A nanobody against an alphaproteobacterial cysteine hydrolase

The surface covered by this nanobody was a patch of helices and loops on a cysteine hydrolase from Alphaproteobacteria. It placed charged side chains, many of them acidic, beside aromatic and aliphatic ones. All structures and outcomes described here were computed predictions, and none was tested in the laboratory.

Target sequence: MNNINAAPSAHDNTALKLLHETRSALLVVDMQVDFCSADGYVASLGLNPAPCRDIVPSLLEFIDGARSNEIPVLWVLANYDDALVPPTFLRRKREAGIDRDCCIPGTDGFEPYGVSPAEGEHQFIKHSYSAFTNPEFEKHLRSTNIETLVFAGVQTNVCIEATLRDAYNRGFHVVVAEDCVASHSPLLHESTLQNVRVLLGNVAPAIDIQSAWQKNIQTHKKEA

Starting nanobody sequence: EVQVVESGGGLVQPGGSLRLSCAASGFTFGFYILRIGWYRQAPGNQHERVAIINMNGRSFYPDSVKGRFTISRDNAKNTGYLQMNSLKSEDTAVYYCATDMIISPRKVPDYWGQGTQVTVSS

Here is the predicted structure of the unmutated complex.
Amino acid sequence: MNNINAAPSAHDNTALKLLHETRSALLVVDMQVDFCSADGYVASLGLNPAPCRDIVPSLLEFIDGARSNEIPVLWVLANYDDALVPPTFLRRKREAGIDRDCCIPGTDGFEPYGVSPAEGEHQFIKHSYSAFTNPEFEKHLRSTNIETLVFAGVQTNVCIEATLRDAYNRGFHVVVAEDCVASHSPLLHESTLQNVRVLLGNVAPAIDIQSAWQKNIQTHKKEA
Amino acid sequence: EVQVVESGGGLVQPGGSLRLSCAASGFTFGFYILRIGWYRQAPGNQHERVAIINMNGRSFYPDSVKGRFTISRDNAKNTGYLQMNSLKSEDTAVYYCATDMIISPRKVPDYWGQGTQVTVSS
Repeated sequence: MNNINAAPSAHDNTALKLLHETRSALLVVDMQVDFCSADGYVASLGLNPAPCRDIVPSLLEFIDGARSNEIPVLWVLANYDDALVPPTFLRRKREAGIDRDCCIPGTDGFEPYGVSPAEGEHQFIKHSYSAFTNPEFEKHLRSTNIETLVFAGVQTNVCIEATLRDAYNRGFHVVVAEDCVASHSPLLHESTLQNVRVLLGNVAPAIDIQSAWQKNIQTHKKEA
Repeated sequence: EVQVVESGGGLVQPGGSLRLSCAASGFTFGFYILRIGWYRQAPGNQHERVAIINMNGRSFYPDSVKGRFTISRDNAKNTGYLQMNSLKSEDTAVYYCATDMIISPRKVPDYWGQGTQVTVSS
């Protein structure tokens, strides 16, 4: 049996039991104008930002669901200033002939697109693809006893994938909200989701994740 | 049919003012305007964004117009405005309004107007 056929057919119930048994957070990655807007950085590279724009309605509902169920919502925002990115990032940018800056604080391109942090929700700035390159991110996860990360945002095959692979290797459970992640590349988006299903964690619709969170809240309230 | 229509352009002397309007219409139900932007294009040039107002009400301007141009929105009328003060000859251009908005469960299309001419000359 290959790895794809070995993936649990119980992606529904068994995956949702994980969310009952662990403390989870919703991680919203890189939902920024420069990634999602038709006049942003991604579009300026000749890439199609529409898939990333088009998750906004579903993501708004998903974030509201997390908040209503008292699930922490954590935000990851890119700042790809040339002075702050790793040398390998800068080299690739130069080789591609890219001179436009991405995600610079104080510009519209940095601003959240379609969704935004609420008062008190933690935000983590990163200068590379994985949120774990910011050491305050893991420190926060550990100090607040988060065990499971639920991934939403963009891009599925880049910052989402880099972060979830680091999460897995650091002992965090991984869940991806399949209708709340997107990439300019449909092929690479699906490839990432298959790798998660086979090797790294669970992929589920946002509505099923919200249902699992609701059950968890009710269980905790009755025990109190 | 969703439409975006600009108005308020015209001829003005240097130092003068104009107020542009951007009216969005053709909605039935279930829409939300995420961002309103004003762009300008002089002959032979690419579009330059001169103002943006996002869903949180924050606005952004390039240095070329900062302090002189003010973007605002009136969500009840589905209308955006660009107040342009202290106009200079280099502000002469066709001005376009563009919006992006949620109008379907999985689409956030953008809409552009036809443009309105602003001419600043003595």

Residues were numbered sequentially along each chain, without an antibody numbering scheme. The binder used its three variable loops, CDR1 to CDR3, and part of its framework. In CDR1, Leu34 lay against target Tyr113 and Gly114, while Arg35 rested on target Val33 and Tyr113, hydrogen bonded to Ser37 and formed a salt bridge with Asp108. Framework Tyr39 hydrogen bonded to target Asp39, and framework Arg49 paired with target Asp39 and Asp108. CDR2 covered the target loop between Thr107 and Val115, and CDR3 reached target Tyr113 and the helical residues Arg53, Asp54 and Pro57. This design was the first reference, meaning the best design so far, from which each variant was made and against which it was judged.

The first variant changed binder methionine 55 to phenylalanine and arginine 106 to lysine, and it greatly underperformed the reference in silico. Met55 in CDR2 had rested on target Gly114 and Val115, whereas Arg106 in CDR3 had only grazed target Asp54, Ser58 and Asp179. The variant could not be placed reliably on the target. The replacements preserved hydrophobicity and positive charge, respectively, and the old contacts did not explain so large a loss. Neither was kept.

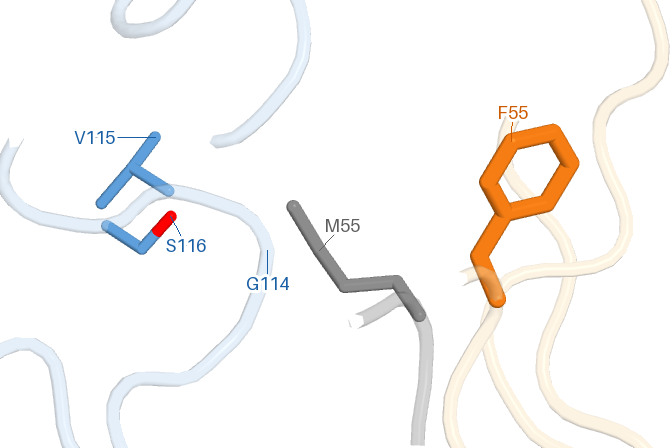
Methionine 55 to phenylalanine, overlaid on the reference pose near target Gly114, Val115 and Ser116, with the old side chain in gray, the new one in orange and target residues in blue. Here and below, any dashes link polar atoms that lie close in one sampled model; the text follows the consensus of the predictions, so the two can differ.

The next variant combined arginine 35 to valine, isoleucine 52 to histidine, aspartate 100 to leucine and proline 105 to isoleucine. It underperformed by a wide margin in silico and was discarded. Binder Arg35 and Ile52 had both engaged target Asp108, Asp100 had hydrogen bonded to target Tyr113, and Pro105 had brushed target Pro57. No dependable pose emerged. Valine and leucine could not have supplied the original salt bridge and hydrogen bonds, a plausible cost, although the separate effects were unknown.

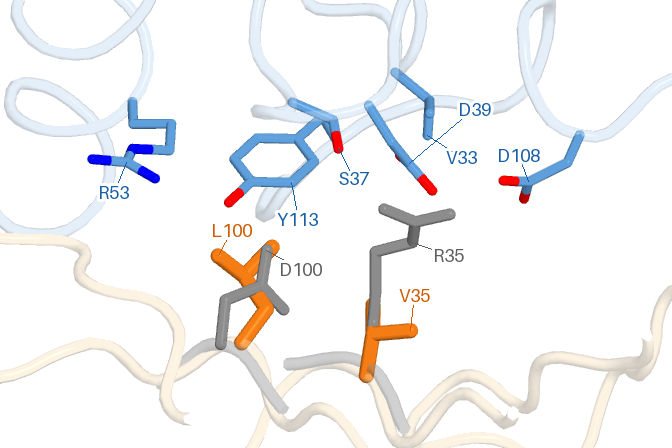
Arginine 35 to valine and aspartate 100 to leucine, overlaid on the reference pose among target residues including Ser37, Asp108 and Tyr113.

Changing aspartate 100 to phenylalanine alone gave a variant that also fell far below the reference in silico. This CDR3 residue had offered a carboxylate to target Tyr113, and with a nonpolar ring in its place the binding pose became uncertain. The result suggested that the site needed a hydrogen bond acceptor, had no room for a ring, or both. Aspartate stayed.

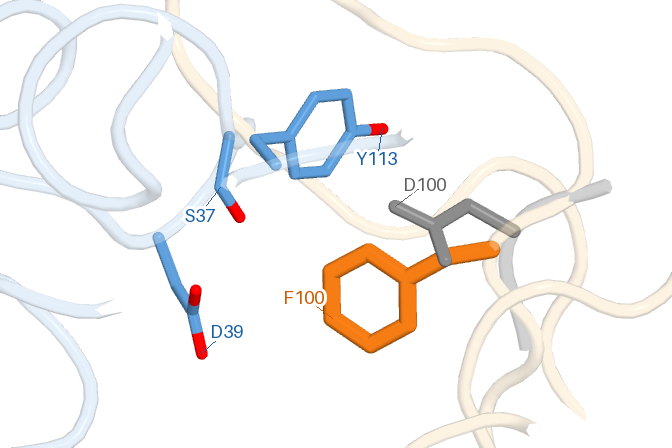
Aspartate 100 to phenylalanine, overlaid on the reference pose beside target Ser37, Asp39 and Tyr113.

A variant carrying methionine 55 to serine, arginine 58 to lysine, methionine 101 to threonine and arginine 106 to histidine underperformed heavily in silico and was dropped. In CDR2, Met55 had covered target Gly114 and Val115, and Arg58 had formed a salt bridge with target Glu111. The two CDR3 residues had made little or no contact. Serine offered less packing surface than methionine, but without a trustworthy pose this was only one possible cause.

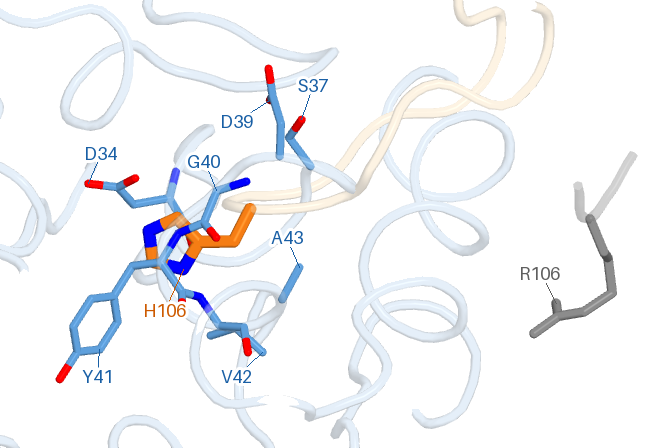
Arginine 106 to histidine, overlaid on the reference pose, with target residues including Asp34, Ser37, Asp39 and Tyr41.

With asparagine 56 to glutamine, the binder performed about level with the reference in silico. Asn56 in CDR2 had only just reached target Ser116, and the longer amide formed a hydrogen bond to it. Binder Asn54 also gained a hydrogen bond to target Glu111. These bonds may have done little more than replace bonds to water, and the reference was unchanged.

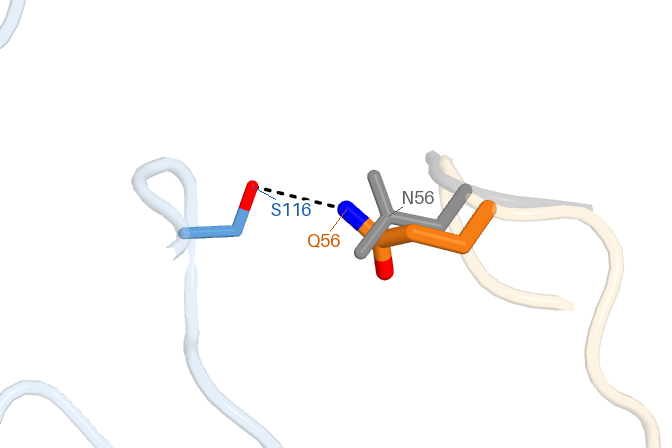
Asparagine 56 to glutamine beside target Ser116.

Isoleucine 52 to asparagine, arginine 58 to tyrosine, phenylalanine 60 to asparagine and lysine 107 to tyrosine came next, and together they severely underperformed in silico. Binder Ile52 had leaned on target Asp108, Phe60 had spread over target Thr107, Asp108 and Glu111, and Arg58 had paired with that same glutamate. Lys107 in CDR3 had merely skimmed target Asp54. No reliable pose was found, perhaps because CDR2 lost nonpolar surface and a complementary charge at once. None of the replacements was retained.

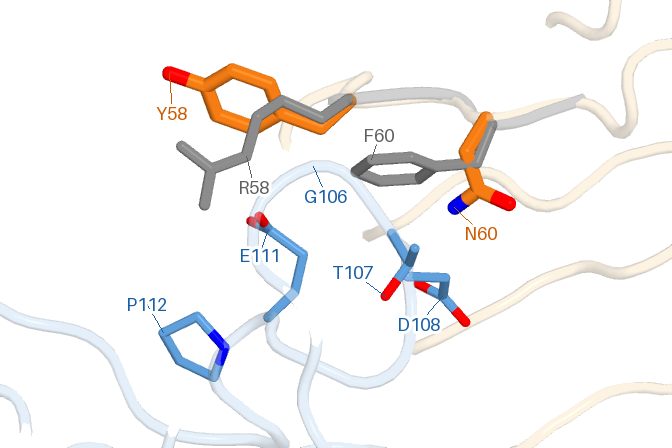
Phenylalanine 60 to asparagine and arginine 58 to tyrosine, overlaid on the reference pose near target Thr107, Asp108 and Glu111.

The pairing of arginine 106 to lysine with proline 109 to alanine outperformed the reference in silico. Both residues sat in CDR3 at the fringe of the interface. Lys106 lightly touched target Asp54 and Ser58, as arginine had, and grazed Pro57 instead of Asp179. Ala109 came just within reach of target Arg53, whereas proline had made no lasting contact. Such faint contacts did not explain the gain, though removing proline may have let the loop settle differently. This variant became the reference.

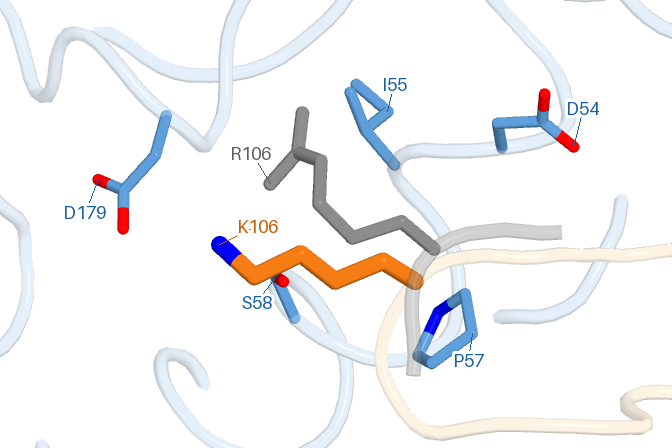
Arginine 106 to lysine near target Asp54, Pro57, Ser58 and Asp179.

Leucine 34 to threonine, asparagine 56 to valine, aspartate 100 to alanine and isoleucine 102 to arginine produced a variant that greatly underperformed in silico and was set aside. Binder Leu34 had covered target Tyr113 and Gly114, Ile102 had sat against target Pro57, and Asn56 had been marginal. The new pose was too uncertain to interpret. Making two hydrophobic contact residues polar probably hurt, as did losing the hydrogen bond from position 100 to target Tyr113, but these possible costs could not be separated.

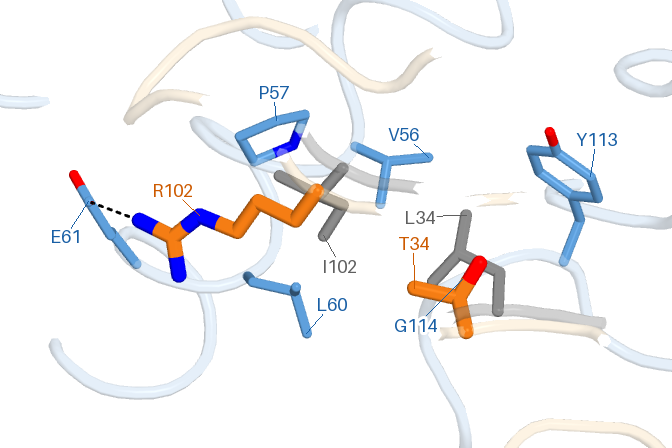
Isoleucine 102 to arginine and leucine 34 to threonine, with target residues including Pro57, Leu60, Tyr113 and Gly114.

The single replacement of aspartate 100 to glutamate outperformed the reference in silico. Glu100 preserved the hydrogen bond to target Tyr113, added one to target Ser37 and also packed against the tyrosine. The extra methylene apparently carried the same acidic group within better reach of its partners. This fitted the poor showing of the variants with leucine, phenylalanine or alanine here, all of which lacked that group. Glu100 was carried forward.

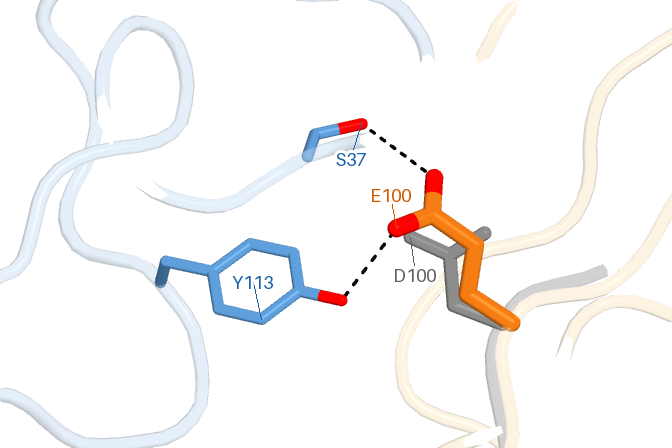
Aspartate 100 to glutamate with target Ser37 and Tyr113.

Arginine 58 to lysine, made alone, roughly matched the reference in silico. Both side chains lay against target Glu111 and formed a salt bridge with it, so positive charge seemed to matter more at this CDR2 position than the group that bore it. The reference kept arginine.

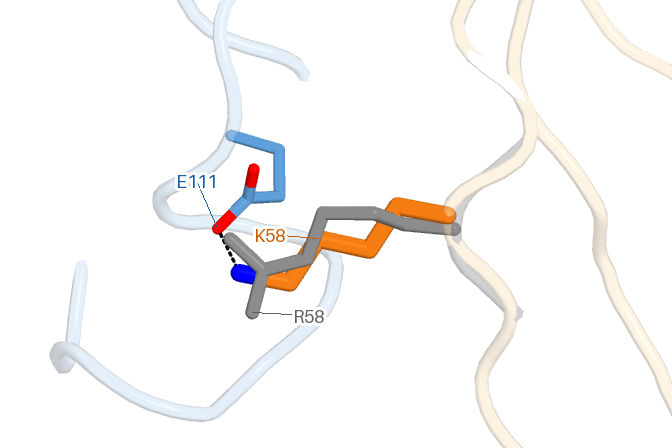
Arginine 58 to lysine beside target Glu111.

A variant with serine 104 to asparagine and proline 105 to valine underperformed in silico and was not adopted. Ser104 in CDR3 had grazed target Pro57, and asparagine made no steady contact. Val105 kept proline's light touch on target Pro57 but not on Ser58. Elsewhere, binder Asn56 gained a hydrogen bond to target Ser116 and Phe60 reached target Gly106, while binder Val108 lost its backbone hydrogen bond to target Asp54. A shift in the shape of CDR3 may have cost more than the new contacts returned.

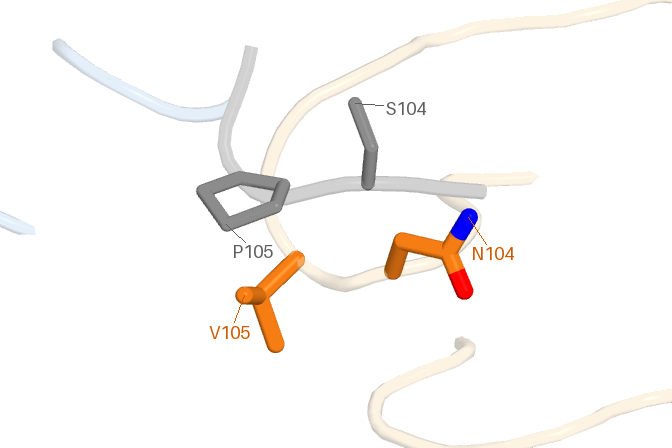
Proline 105 to valine and serine 104 to asparagine, with the reference binder overlaid on the variant's pose and no target residue near enough to draw.

When arginine 35 to glutamate was combined with aspartate 110 to glutamine, the variant drastically underperformed in silico. Binder Arg35 had rested on target Val33 and Tyr113 and paired with Asp108, while Asp110 in CDR3 had paired with target Arg53. No credible pose remained. One replacement put negative charge opposite an acidic patch and the other neutralized the partner of a basic residue, so either could have contributed. Both were rejected.

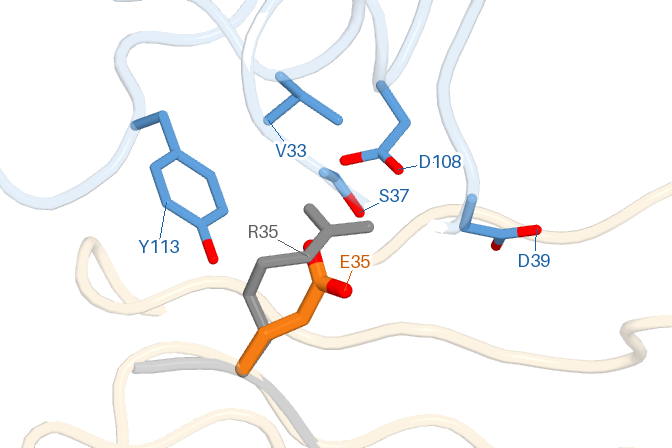
Arginine 35 to glutamate, overlaid on the reference pose among target Val33, Ser37, Asp39, Asp108 and Tyr113.

Tyrosine 32 to arginine, methionine 55 to phenylalanine, glycine 57 to aspartate and alanine 109 to glutamine together outperformed the reference in silico. Binder Met55 had by then rested only on target Gly114, whereas Phe55 lay along the whole target stretch from Pro112 to Ser116. Arg32 in CDR1 only brushed target Leu60, against which tyrosine had packed. Asp57 in CDR2, like glycine, made no stable contact, and Gln109 stayed at the edge of target Arg53. New salt bridges joined binder Arg35 to target Asp39 and binder Glu100 to target Arg53. All four replacements entered the reference.

A flat ring lying across the target loop was an attractive explanation, but no variant isolated it. Indeed, Phe55 and Lys106 had fared very poorly together in the first variant, so their value appeared to depend on the rest of the binder.

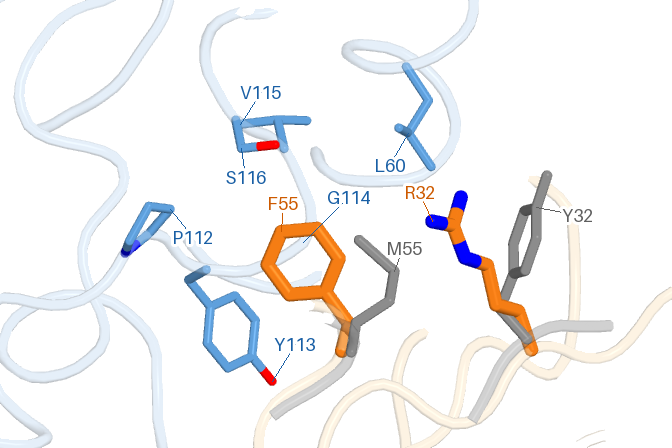
Methionine 55 to phenylalanine and tyrosine 32 to arginine, with target Leu60 and Pro112 through Ser116.

Another variant carried phenylalanine 55 to serine, methionine 101 to isoleucine, lysine 106 to arginine and lysine 107 to glycine, and it underperformed in silico. Ser55 retained only a slight contact with target Gly114, and binder Glu100 lost its salt bridge to target Arg53. Position 101 still made no steady contact, position 106 lost its faint contacts with target Asp54 and Pro57, and position 107 went on grazing both. The lost packing at position 55 was a likely contributor, though unproven. The reference stood.

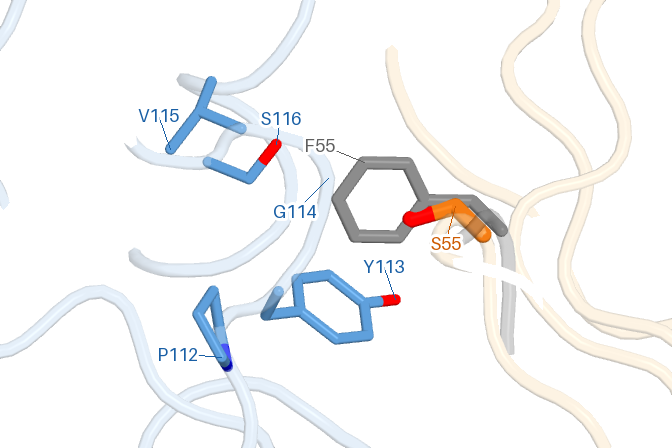
Phenylalanine 55 to serine beside target Pro112 through Ser116.

The combination of leucine 34 to valine, phenylalanine 55 to tyrosine, phenylalanine 60 to isoleucine and isoleucine 102 to glutamate underperformed by a large margin in silico. Binder Val34 still met target Tyr113, and Glu102 still met target Pro57, though now with a charged side chain against a nonpolar ring. Tyr55 covered target Leu60, Gly114 and Val115, giving up Pro112, Tyr113 and Ser116, and Ile60 kept only target Asp108. Binder Arg35 stopped packing against target Tyr113, as did Arg49 and Ile52 against target Asp108. New contacts from binder Arg32, Asn56 and Val108 to target Leu60, Glu111 and Pro57, respectively, apparently did not make up for a looser center. The variant was discarded.

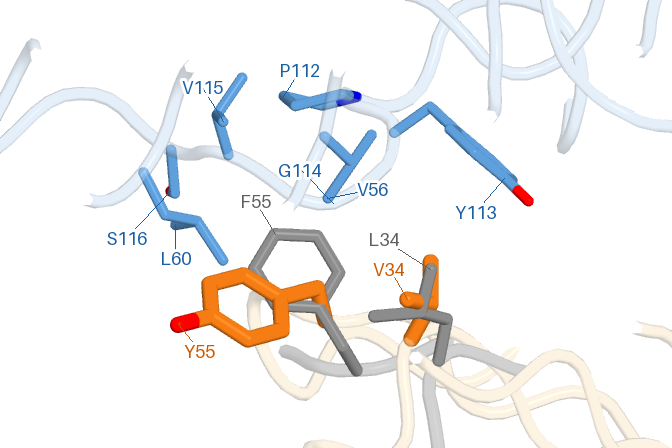
Phenylalanine 55 to tyrosine and leucine 34 to valine, with target Val56, Leu60 and Pro112 through Ser116.

The best design overall was therefore the thirteenth variant, which far outperformed the starting nanobody in silico and had a confidently predicted interface. Its net replacements were tyrosine 32 to arginine, methionine 55 to phenylalanine, glycine 57 to aspartate, aspartate 100 to glutamate, arginine 106 to lysine and proline 109 to glutamine.

Final nanobody sequence: EVQVVESGGGLVQPGGSLRLSCAASGFTFGFRILRIGWYRQAPGNQHERVAIINFNDRSFYPDSVKGRFTISRDNAKNTGYLQMNSLKSEDTAVYYCATEMIISPKKVQDYWGQGTQVTVSS

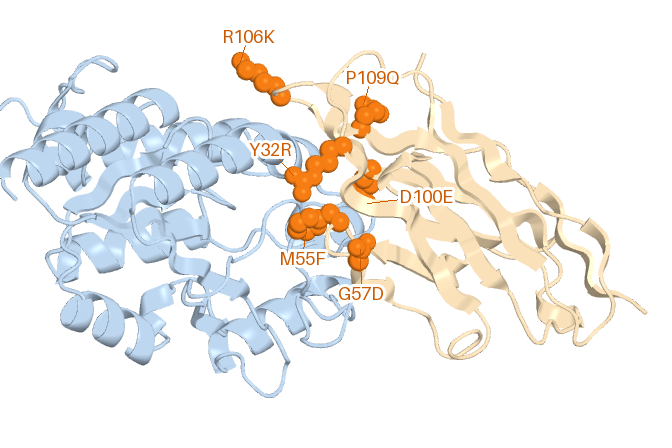
The final complex, with the target in pale blue, the binder in pale orange and side chains that differ from the start as orange spheres.

The predictions favored a binder that matched the target's charges. Binder Arg35 and Arg49 faced target Asp39 and Asp108, supported by hydrogen bonds from binder Tyr39 and Asn54, and either arginine or lysine at position 58 suited target Glu111. Binder Asp110 paired with target Arg53. The clearest individual preference was for glutamate at position 100, long enough to reach target Ser37, Tyr113 and Arg53.

Around these polar contacts, the predictions favored hydrophobic binder residues: Leu34 on target Tyr113, Ile52 and Phe60 around target Asp108, Ile102 on target Pro57 and, in the final sequence context, Phe55 along target Pro112 to Ser116. They also favored a CDR3 shape that preserved the backbone hydrogen bonds from Val108 to target Arg53 and Asp54. The changes to avoid, inferred mostly from combined replacements, were a nonpolar residue at position 100, loss of the charges at positions 35 and 110, and smaller or more polar side chains at the packing positions. Extra hydrogen bonds at the rim were not enough by themselves to improve predicted binding.